Researcher: The target is the minor capsid protein: MAFAILRHSKRGALMNNLMIHSCTYEAPATSDRDGNKTYGAPVELQRVRVVMELATVRNNEGEAKNDVGTLYYTPFVSSPQIIPEELARVTWQGKTYTIRKVYPCYTQGGEVVHHYEAALV

The starting minibinder is: GGNRMSLEEIYKEMRKPLKEEAKKMSREDFKELAKEVLGDFFFILGPKKPISKEELDEFVETVAEDLYQ

Structure prediction before any mutation:
Amino acid sequence: MAFAILRHSKRGALMNNLMIHSCTYEAPATSDRDGNKTYGAPVELQRVRVVMELATVRNNEGEAKNDVGTLYYTPFVSSPQIIPEELARVTWQGKTYTIRKVYPCYTQGGEVVHHYEAALV
Amino acid sequence: GGNRMSLEEIYKEMRKPLKEEAKKMSREDFKELAKEVLGDFFFILGPKKPISKEELDEFVETVAEDLYQ
């Protein structure tokens, strides 16, 4: 077995140590034929990280201060495979949030997403 | 926005699992693994400014000094 293959396996297992949270994700609501809005079926995301904003956190770019946290999702360890979407609904620790904005962060070369940061409100 | 973690804070949370891996491999193999893992976490959870290879290599050297006494 090549050492590089073994190292990649250990890298993934080690990443689980900081991606320790689960949450419920519901894709953004769509309108049915009667005009009612229905969110996507609940999906349990595993191996993500949710970080809630402490009162002292702010952004000098003028970002909205109503963000209450960030969901971190990486395709390399998080499951199931989804693409987080703006206006999706996230439930964590019994509280429901809306994704305001999703920031994809790409690997070098720009073709592969390394992780997503989803701002929660 | 949100709370960003320094490499030191990331290592503090990762020390136990990294120490277990250090017991199983040479210092040189460990440093390569640690660069990948700590680099990944810093990219995800750290400040949005990039870290240079030299800064990451220096930090990983201090990690190895801590774990390979």

Modeller: All structures and effects on binding here are computed predictions, presumably reasonable guesses, and none is measured.

Researcher: Should I prioritize Pro17→Met when choosing which binders to make?

Modeller: No, predicted binding falls sharply. Pro17, in the binder's first helix, rests against target Asn17. With methionine, the binder has no reliable placement on the target. Proline's compact, rigid ring may help shape this stretch. The starting design remains the incumbent, the best so far, on which the next variant is built.

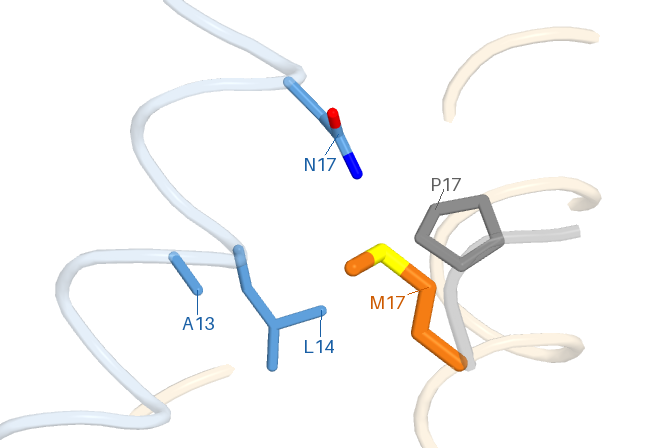
Pro17→Met, with the old side chain in gray, the new one in orange, and target Ala13, Leu14 and Asn17 in blue. These views use one predicted model apiece and draw its polar contacts as dashes; the text counts only contacts that most of the models share.

Researcher: Does Phe41→Tyr make the binder stick better?

Modeller: No, modelled binding stays roughly where it was, so the incumbent stands. Phe41, in the binder's second helix, lies against target Leu14, Met15 and Leu18, a hydrophobic helical patch. Tyrosine keeps the packing with the latter two and hydrogen-bonds to the target backbone there. Those bonds may only repay the cost of burying a hydroxyl.

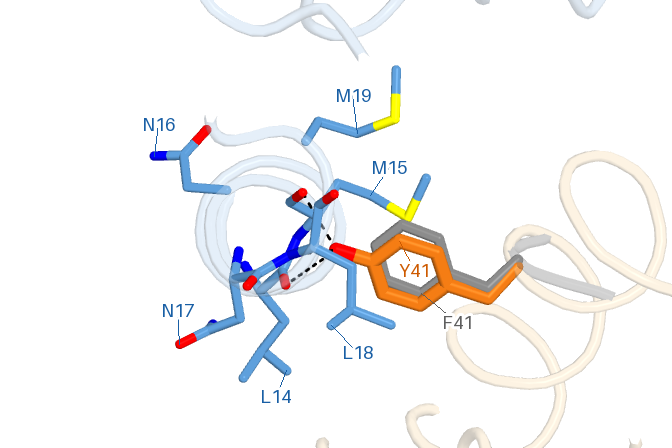
Phe41→Tyr beside target Leu14, Met15, Asn17 and Leu18.

Researcher: Imagine a variant differing from the incumbent only by Ile44→Val. How would its affinity compare?

Modeller: Its expected affinity is lower, so isoleucine stays. From the second helix, binder Ile44 meets Tyr72, His114 and His115 on the target's strands. Valine yields no dependable pose. It is just one carbon smaller, which suggests that reaching those rings takes isoleucine's full length.

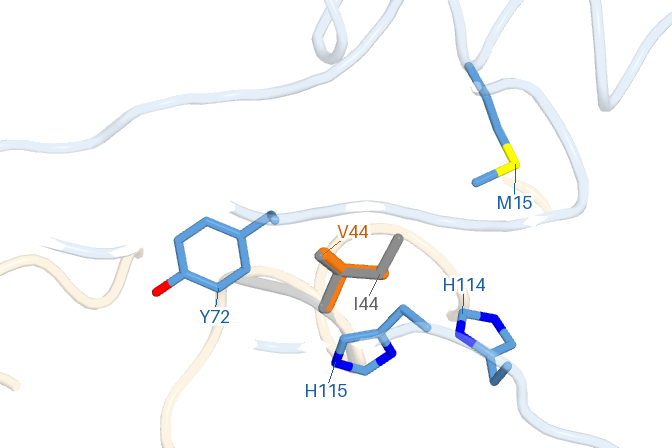
Ile44→Val with target Met15, Tyr72, His114 and His115.

Researcher: True or false: Asp40→Glu with Ile44→Tyr would favor binding.

Modeller: False; the pair is predicted to disfavor it strongly and is dropped. Binder Asp40 forms a salt bridge with target Arg11, hydrogen-bonds to His114 and touches Met15, while binder Ile44 sits against the target's rings. The variant cannot be placed with confidence. Both replacements are larger and may crowd the site, but their effects cannot be separated.

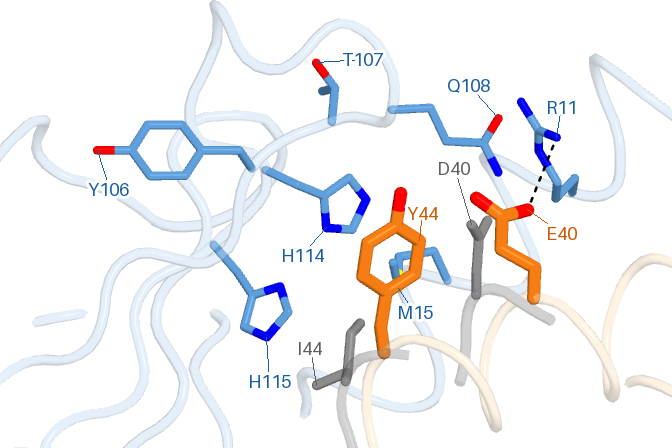
Asp40→Glu and Ile44→Tyr among target Arg11, Met15, Tyr106, His114 and His115.

Researcher: How should Met14→Gln rank against the incumbent?

Modeller: Above it in predicted binding, and it becomes the incumbent. In the first helix, binder Met14 touches target Leu14, Asn17 and Leu18. Glutamine concentrates on Asn17, lying against it and hydrogen-bonding to its backbone, which plausibly helps. Elsewhere, binder Ile44 gains target Met15, binder Leu45 gains target Leu18, and the backbone of binder Gly2 bonds to target Glu53. Binder Glu13 loses target Leu18.

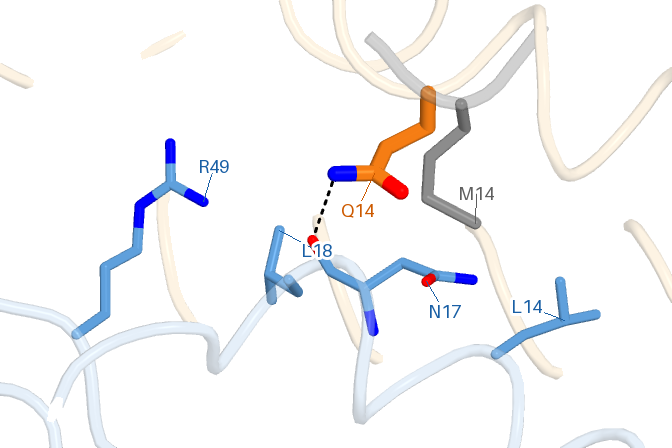
Met14→Gln near target Leu14, Asn17, Leu18 and Arg49.

Researcher: Is the variant with Glu32→Asp and Asp40→Asn a weaker or stronger partner?

Modeller: Much weaker, by prediction, with no trustworthy pose, so neither edit is kept. Binder Glu32 only grazes target Arg7, whereas binder Asp40 pairs with target Arg11. Asparagine has a similar shape but lacks the charge for that salt bridge, making it the likelier cause, though this variant does not isolate it.

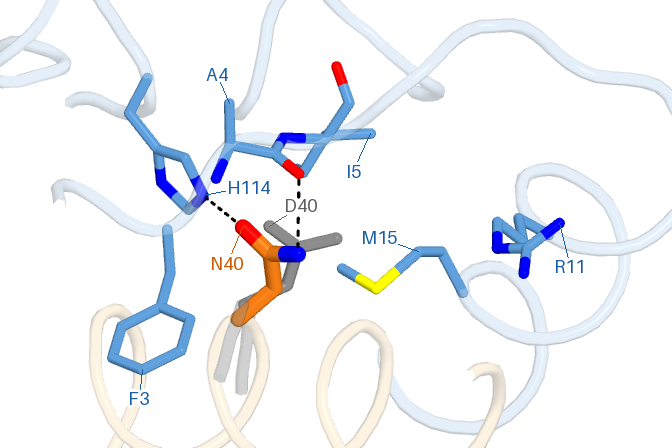
Asp40→Asn with target Arg11, Met15 and His114.

Researcher: Should I prioritize Leu45→Gly?

Modeller: No, set it aside; computed binding drops steeply. Leu45, in the binder's second helix, contacts target Leu18, Arg49 and Tyr72, linking the target's helix and strands. With glycine, no convincing complex emerges. Glycine removes the side chain and also tends to loosen helices, and either could matter.

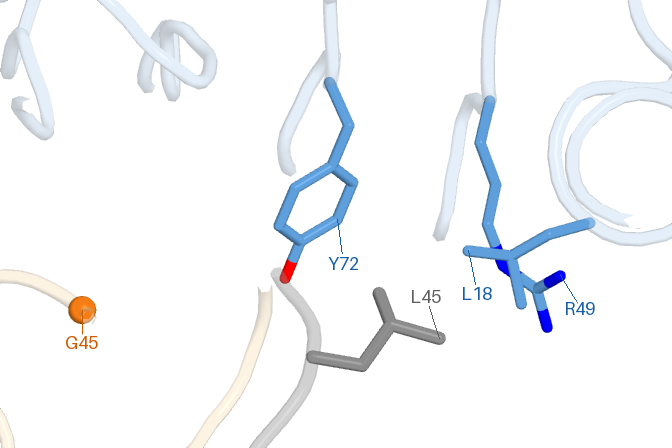
Leu45→Gly laid onto the earlier design's pose, with target Leu18, Arg49 and Tyr72.

Researcher: Do Gln14→Met and Phe41→Met together make the binder stick better?

Modeller: No, predicted binding is about the same, and the incumbent stays. Binder Met14 gives up the hydrogen bond to target Asn17 and leans on target Leu14 and Leu18. Binder Met41 keeps target Met15 and Leu18 but trades Leu14 for Met19. Binder Glu36 also loses its salt bridge to target Arg11. Since glutamine was preferred at binder position 14, flexible Met41 may be compensating.

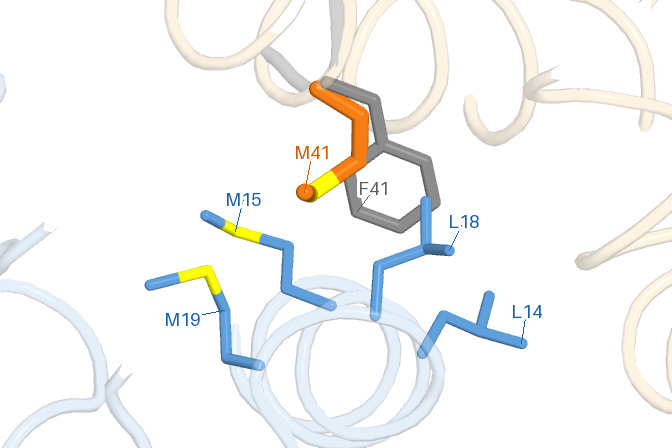
Phe41→Met beside target Leu14, Met15, Leu18 and Met19.

Researcher: Imagine only Arg4→Val and Leu33→Ile are introduced. How would affinity compare?

Modeller: It is expected to be far lower, so both are discarded. Arg4, in a binder loop, forms a salt bridge with target Glu117, and binder Leu33 nestles against target Arg7, Lys10 and Leu14. The variant has no reliable bound position. Valine removes the charge, while isoleucine branches closer to the helical backbone; either could be responsible.

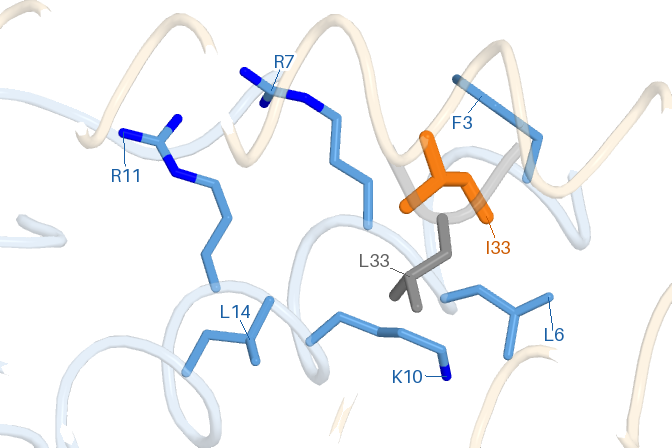
Leu33→Ile among target Arg7, Lys10, Arg11 and Leu14.

Researcher: True or false: Glu32→Lys would favor binding.

Modeller: False; it disfavors modelled binding, and glutamate stays. Binder Glu32, in the second helix, only brushes target Arg7. Lysine makes fuller contact with it, but the salt bridge between binder Glu36 and target Arg11 disappears. A positive charge probably suits this already positive stretch of the target poorly.

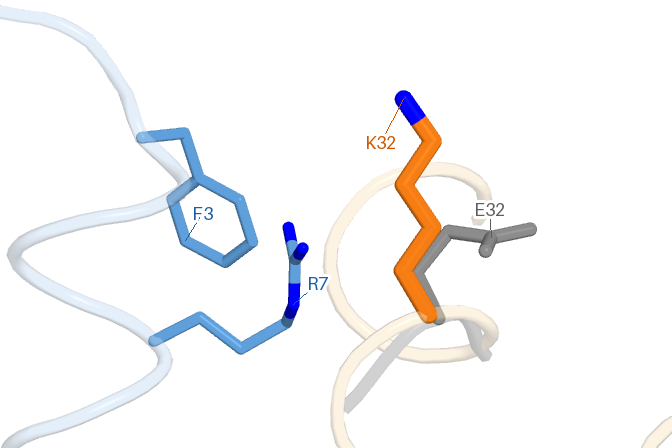
Glu32→Lys near target Phe3 and Arg7.

Researcher: Where does Val37→Arg rank against the incumbent?

Modeller: Far below it in predicted binding, so valine is retained. Binder Val37, also in the second helix, fits against target Arg11 and Leu14. Arginine leaves the pose uncertain, presumably because it pushes a long, positive side chain into a small space beside another arginine.

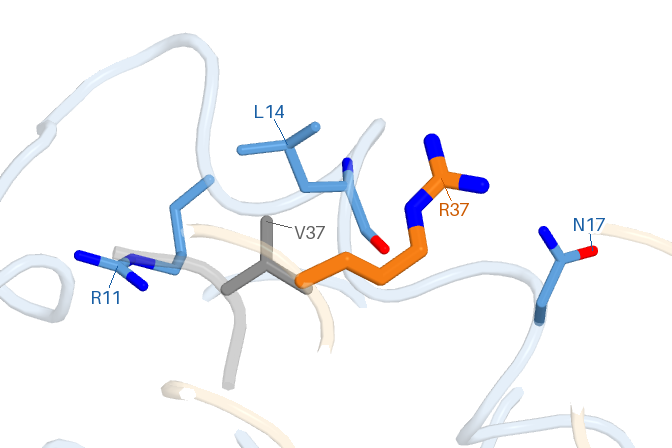
Val37→Arg with target Arg11, Leu14 and Asn17.

Researcher: Is the variant with Gly2→Asn and Phe43→Tyr a weaker or stronger partner?

Modeller: Stronger, the predictions suggest, and it becomes the incumbent. Binder Tyr43 keeps phenylalanine's contacts with target Cys105, Tyr106, His114 and His115, and adds a hydrogen bond to the Tyr106 backbone. In the binder's loop, position 2 exchanges a backbone hydrogen bond to target Glu53 for contact with Val57. Adding a bond while preserving ring packing is an attractive explanation, but the edits come together.

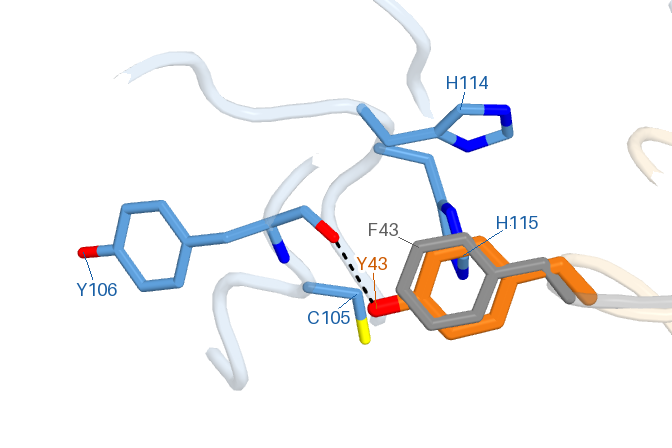
Phe43→Tyr against target Cys105, Tyr106, His114 and His115.

Researcher: Should I prioritize Gln14→Thr with Met25→Ile?

Modeller: No, leave both out; expected binding falls greatly. Binder Thr14 still touches target Leu18 but loses glutamine's packing and hydrogen bond with Asn17, probably because it is too short. Met25, in a binder loop, lies against target Phe3 and Lys10, whereas isoleucine finds no lasting contact. Binder Ile44 also loses target Met15 and Leu18. Either edit could drive the decline.

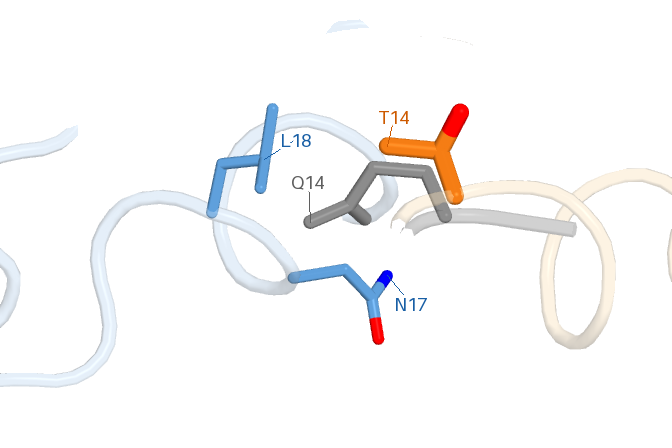
Gln14→Thr beside target Asn17 and Leu18.

Researcher: Does Phe41→Leu make the binder stick better?

Modeller: No, it makes predicted binding much worse, so phenylalanine stays. The ring spans target Leu14, Met15 and Leu18, while leucine reaches only Leu18. New contacts from binder Met5 and Ile10 to target Leu18 do not make up the difference. Reach seems to matter beyond hydrophobicity, since the tolerated variants with tyrosine or methionine here both keep target Met15.

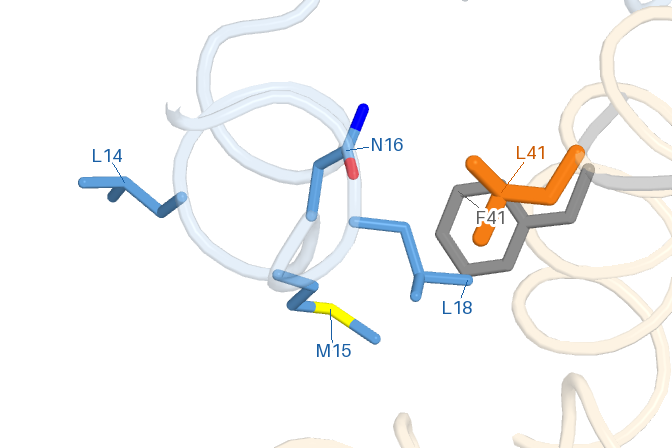
Phe41→Leu with target Leu14, Met15 and Leu18.

Researcher: Imagine Glu21→Asp as the only difference. How would affinity compare?

Modeller: Computed affinity is lower, and the edit is not kept. Glu21, in the binder's first helix, forms a salt bridge with target Lys10 and touches Leu14. The shorter aspartate preserves both and also rests against Lys10, while binder Met25 loses its contact with that lysine. That loss may contribute, but the contacts do not clearly explain the result.

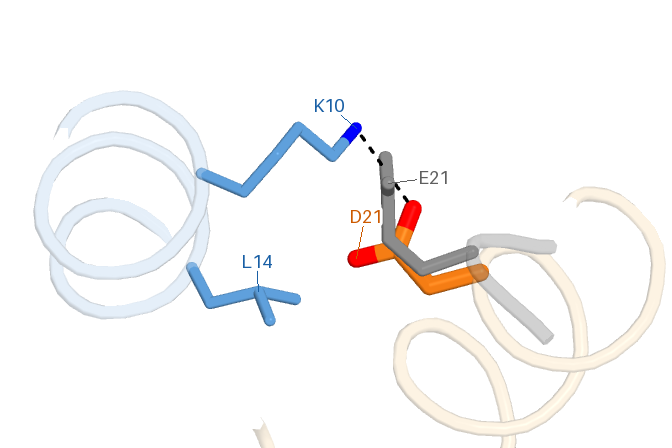
Glu21→Asp near target Lys10 and Leu14.

Researcher: True or false: Asp29→Trp with Leu45→Asp would favor binding.

Modeller: False; predicted binding suffers badly, no credible pose remains, and the incumbent stands. Binder Asp29 touches target Phe3, where tryptophan would add considerable bulk. Aspartate at binder position 45 would put a charge where leucine meets target Leu18, Arg49 and Tyr72. The glycine variant also points to a need for that leucine, though tryptophan may share responsibility.

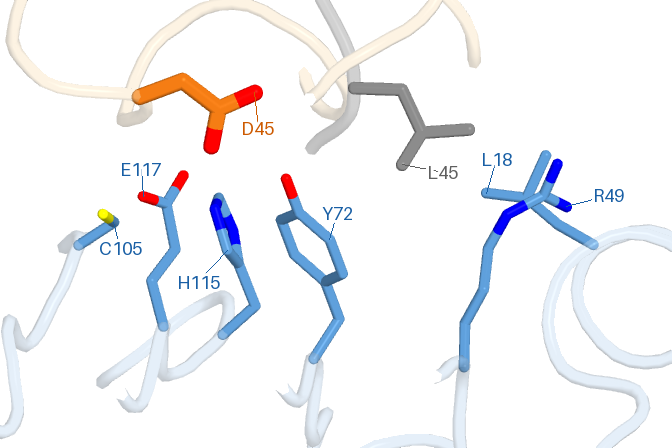
Leu45→Asp laid onto the earlier design's pose, with target Leu18, Arg49, Tyr72 and Glu117.

Researcher: How should the variant with Glu36→Tyr and Phe41→Ser be ranked?

Modeller: Far below the incumbent in modelled binding, so neither edit goes forward. Its placement on the target is unresolved. Tyrosine cannot reproduce the salt bridge that binder Glu36 now makes with target Arg7, and small, polar serine is unlikely to cover target Leu14, Met15 and Leu18 as phenylalanine does. Both losses could count.

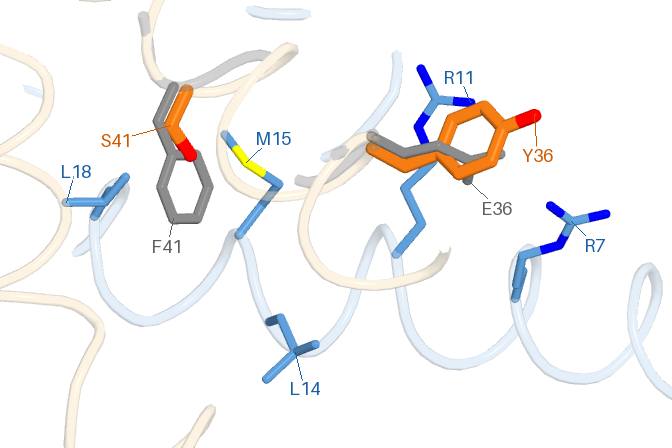
Glu36→Tyr and Phe41→Ser with target Arg7, Arg11, Leu14, Met15 and Leu18.

Researcher: Is the Thr62→Leu variant a weaker or stronger partner?

Modeller: Stronger, by prediction, and it becomes the incumbent. Position 62 lies in the binder's third helix, and neither residue there consistently touches the target. A close approach between two positive charges, binder Lys24 and target Lys10, disappears. Leucine favors helices more than threonine and might steady the fold, but no direct contact explains the gain.

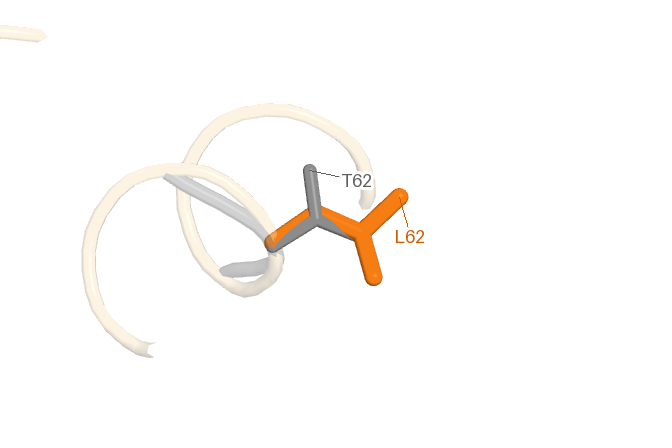
Thr62→Leu, with no target residue close enough to be drawn.

Researcher: Should I prioritize Asn2→Gly?

Modeller: There is no particular reason to; expected binding is essentially unchanged, so asparagine stays. Either residue only skims target Glu53, although binder Asn3 loses its contact with that glutamate in the variant. This reversal suggests that Phe43→Tyr supplied the earlier paired gain.

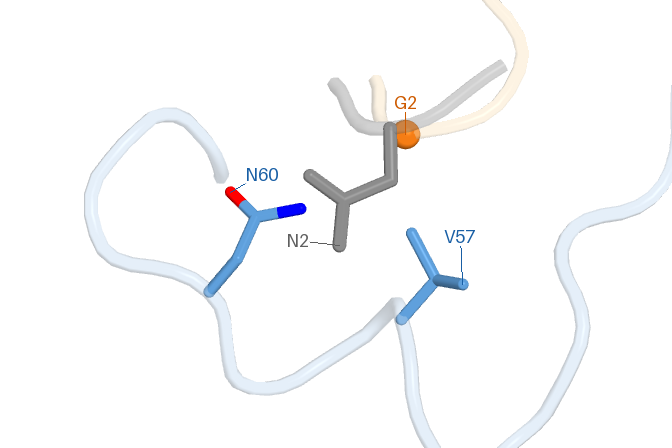
Asn2→Gly near target Val57 and Asn60.

Researcher: Which design is best overall?

Modeller: The incumbent carrying Gly2→Asn, Met14→Gln, Phe43→Tyr and Thr62→Leu, which has a confidently modelled interface and far better predicted binding than the start. Its sequence is: GNNRMSLEEIYKEQRKPLKEEAKKMSREDFKELAKEVLGDFFYILGPKKPISKEELDEFVELVAEDLYQ

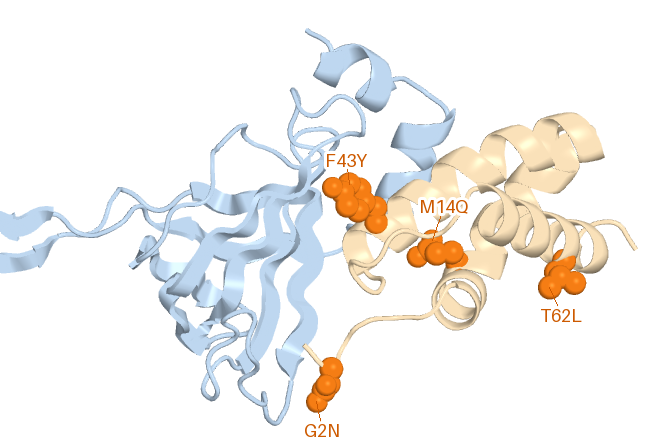
The whole final complex, with the target pale blue, the binder pale orange, and side chains that differ from the start as orange spheres.

Researcher: What does this target want from a binder?

Modeller: The predictions favor an interface carried by the binder's second helix. They prefer compact, nonpolar Val37, hydrophobic Ile44 and Leu45 spanning the target's helix and strands, and a side chain at position 41 that reaches both target Met15 and Leu18, as phenylalanine or tyrosine does. They also favor hydrogen bonds to the target backbone, from binder Gln14 to target Asn17 and from binder Tyr43 to target Tyr106. Away from the interface, they prefer leucine at binder position 62.

The favored design matches charges too, with binder Asp40 against target Arg11, and binder Arg4 and Lys48 against target Glu117, although no variant isolates those salt bridges. On the binder, the predictions argue against positive charge at positions 32 and 37, smaller side chains at 21, 44 and 45, leucine at 41, and methionine in place of Pro17.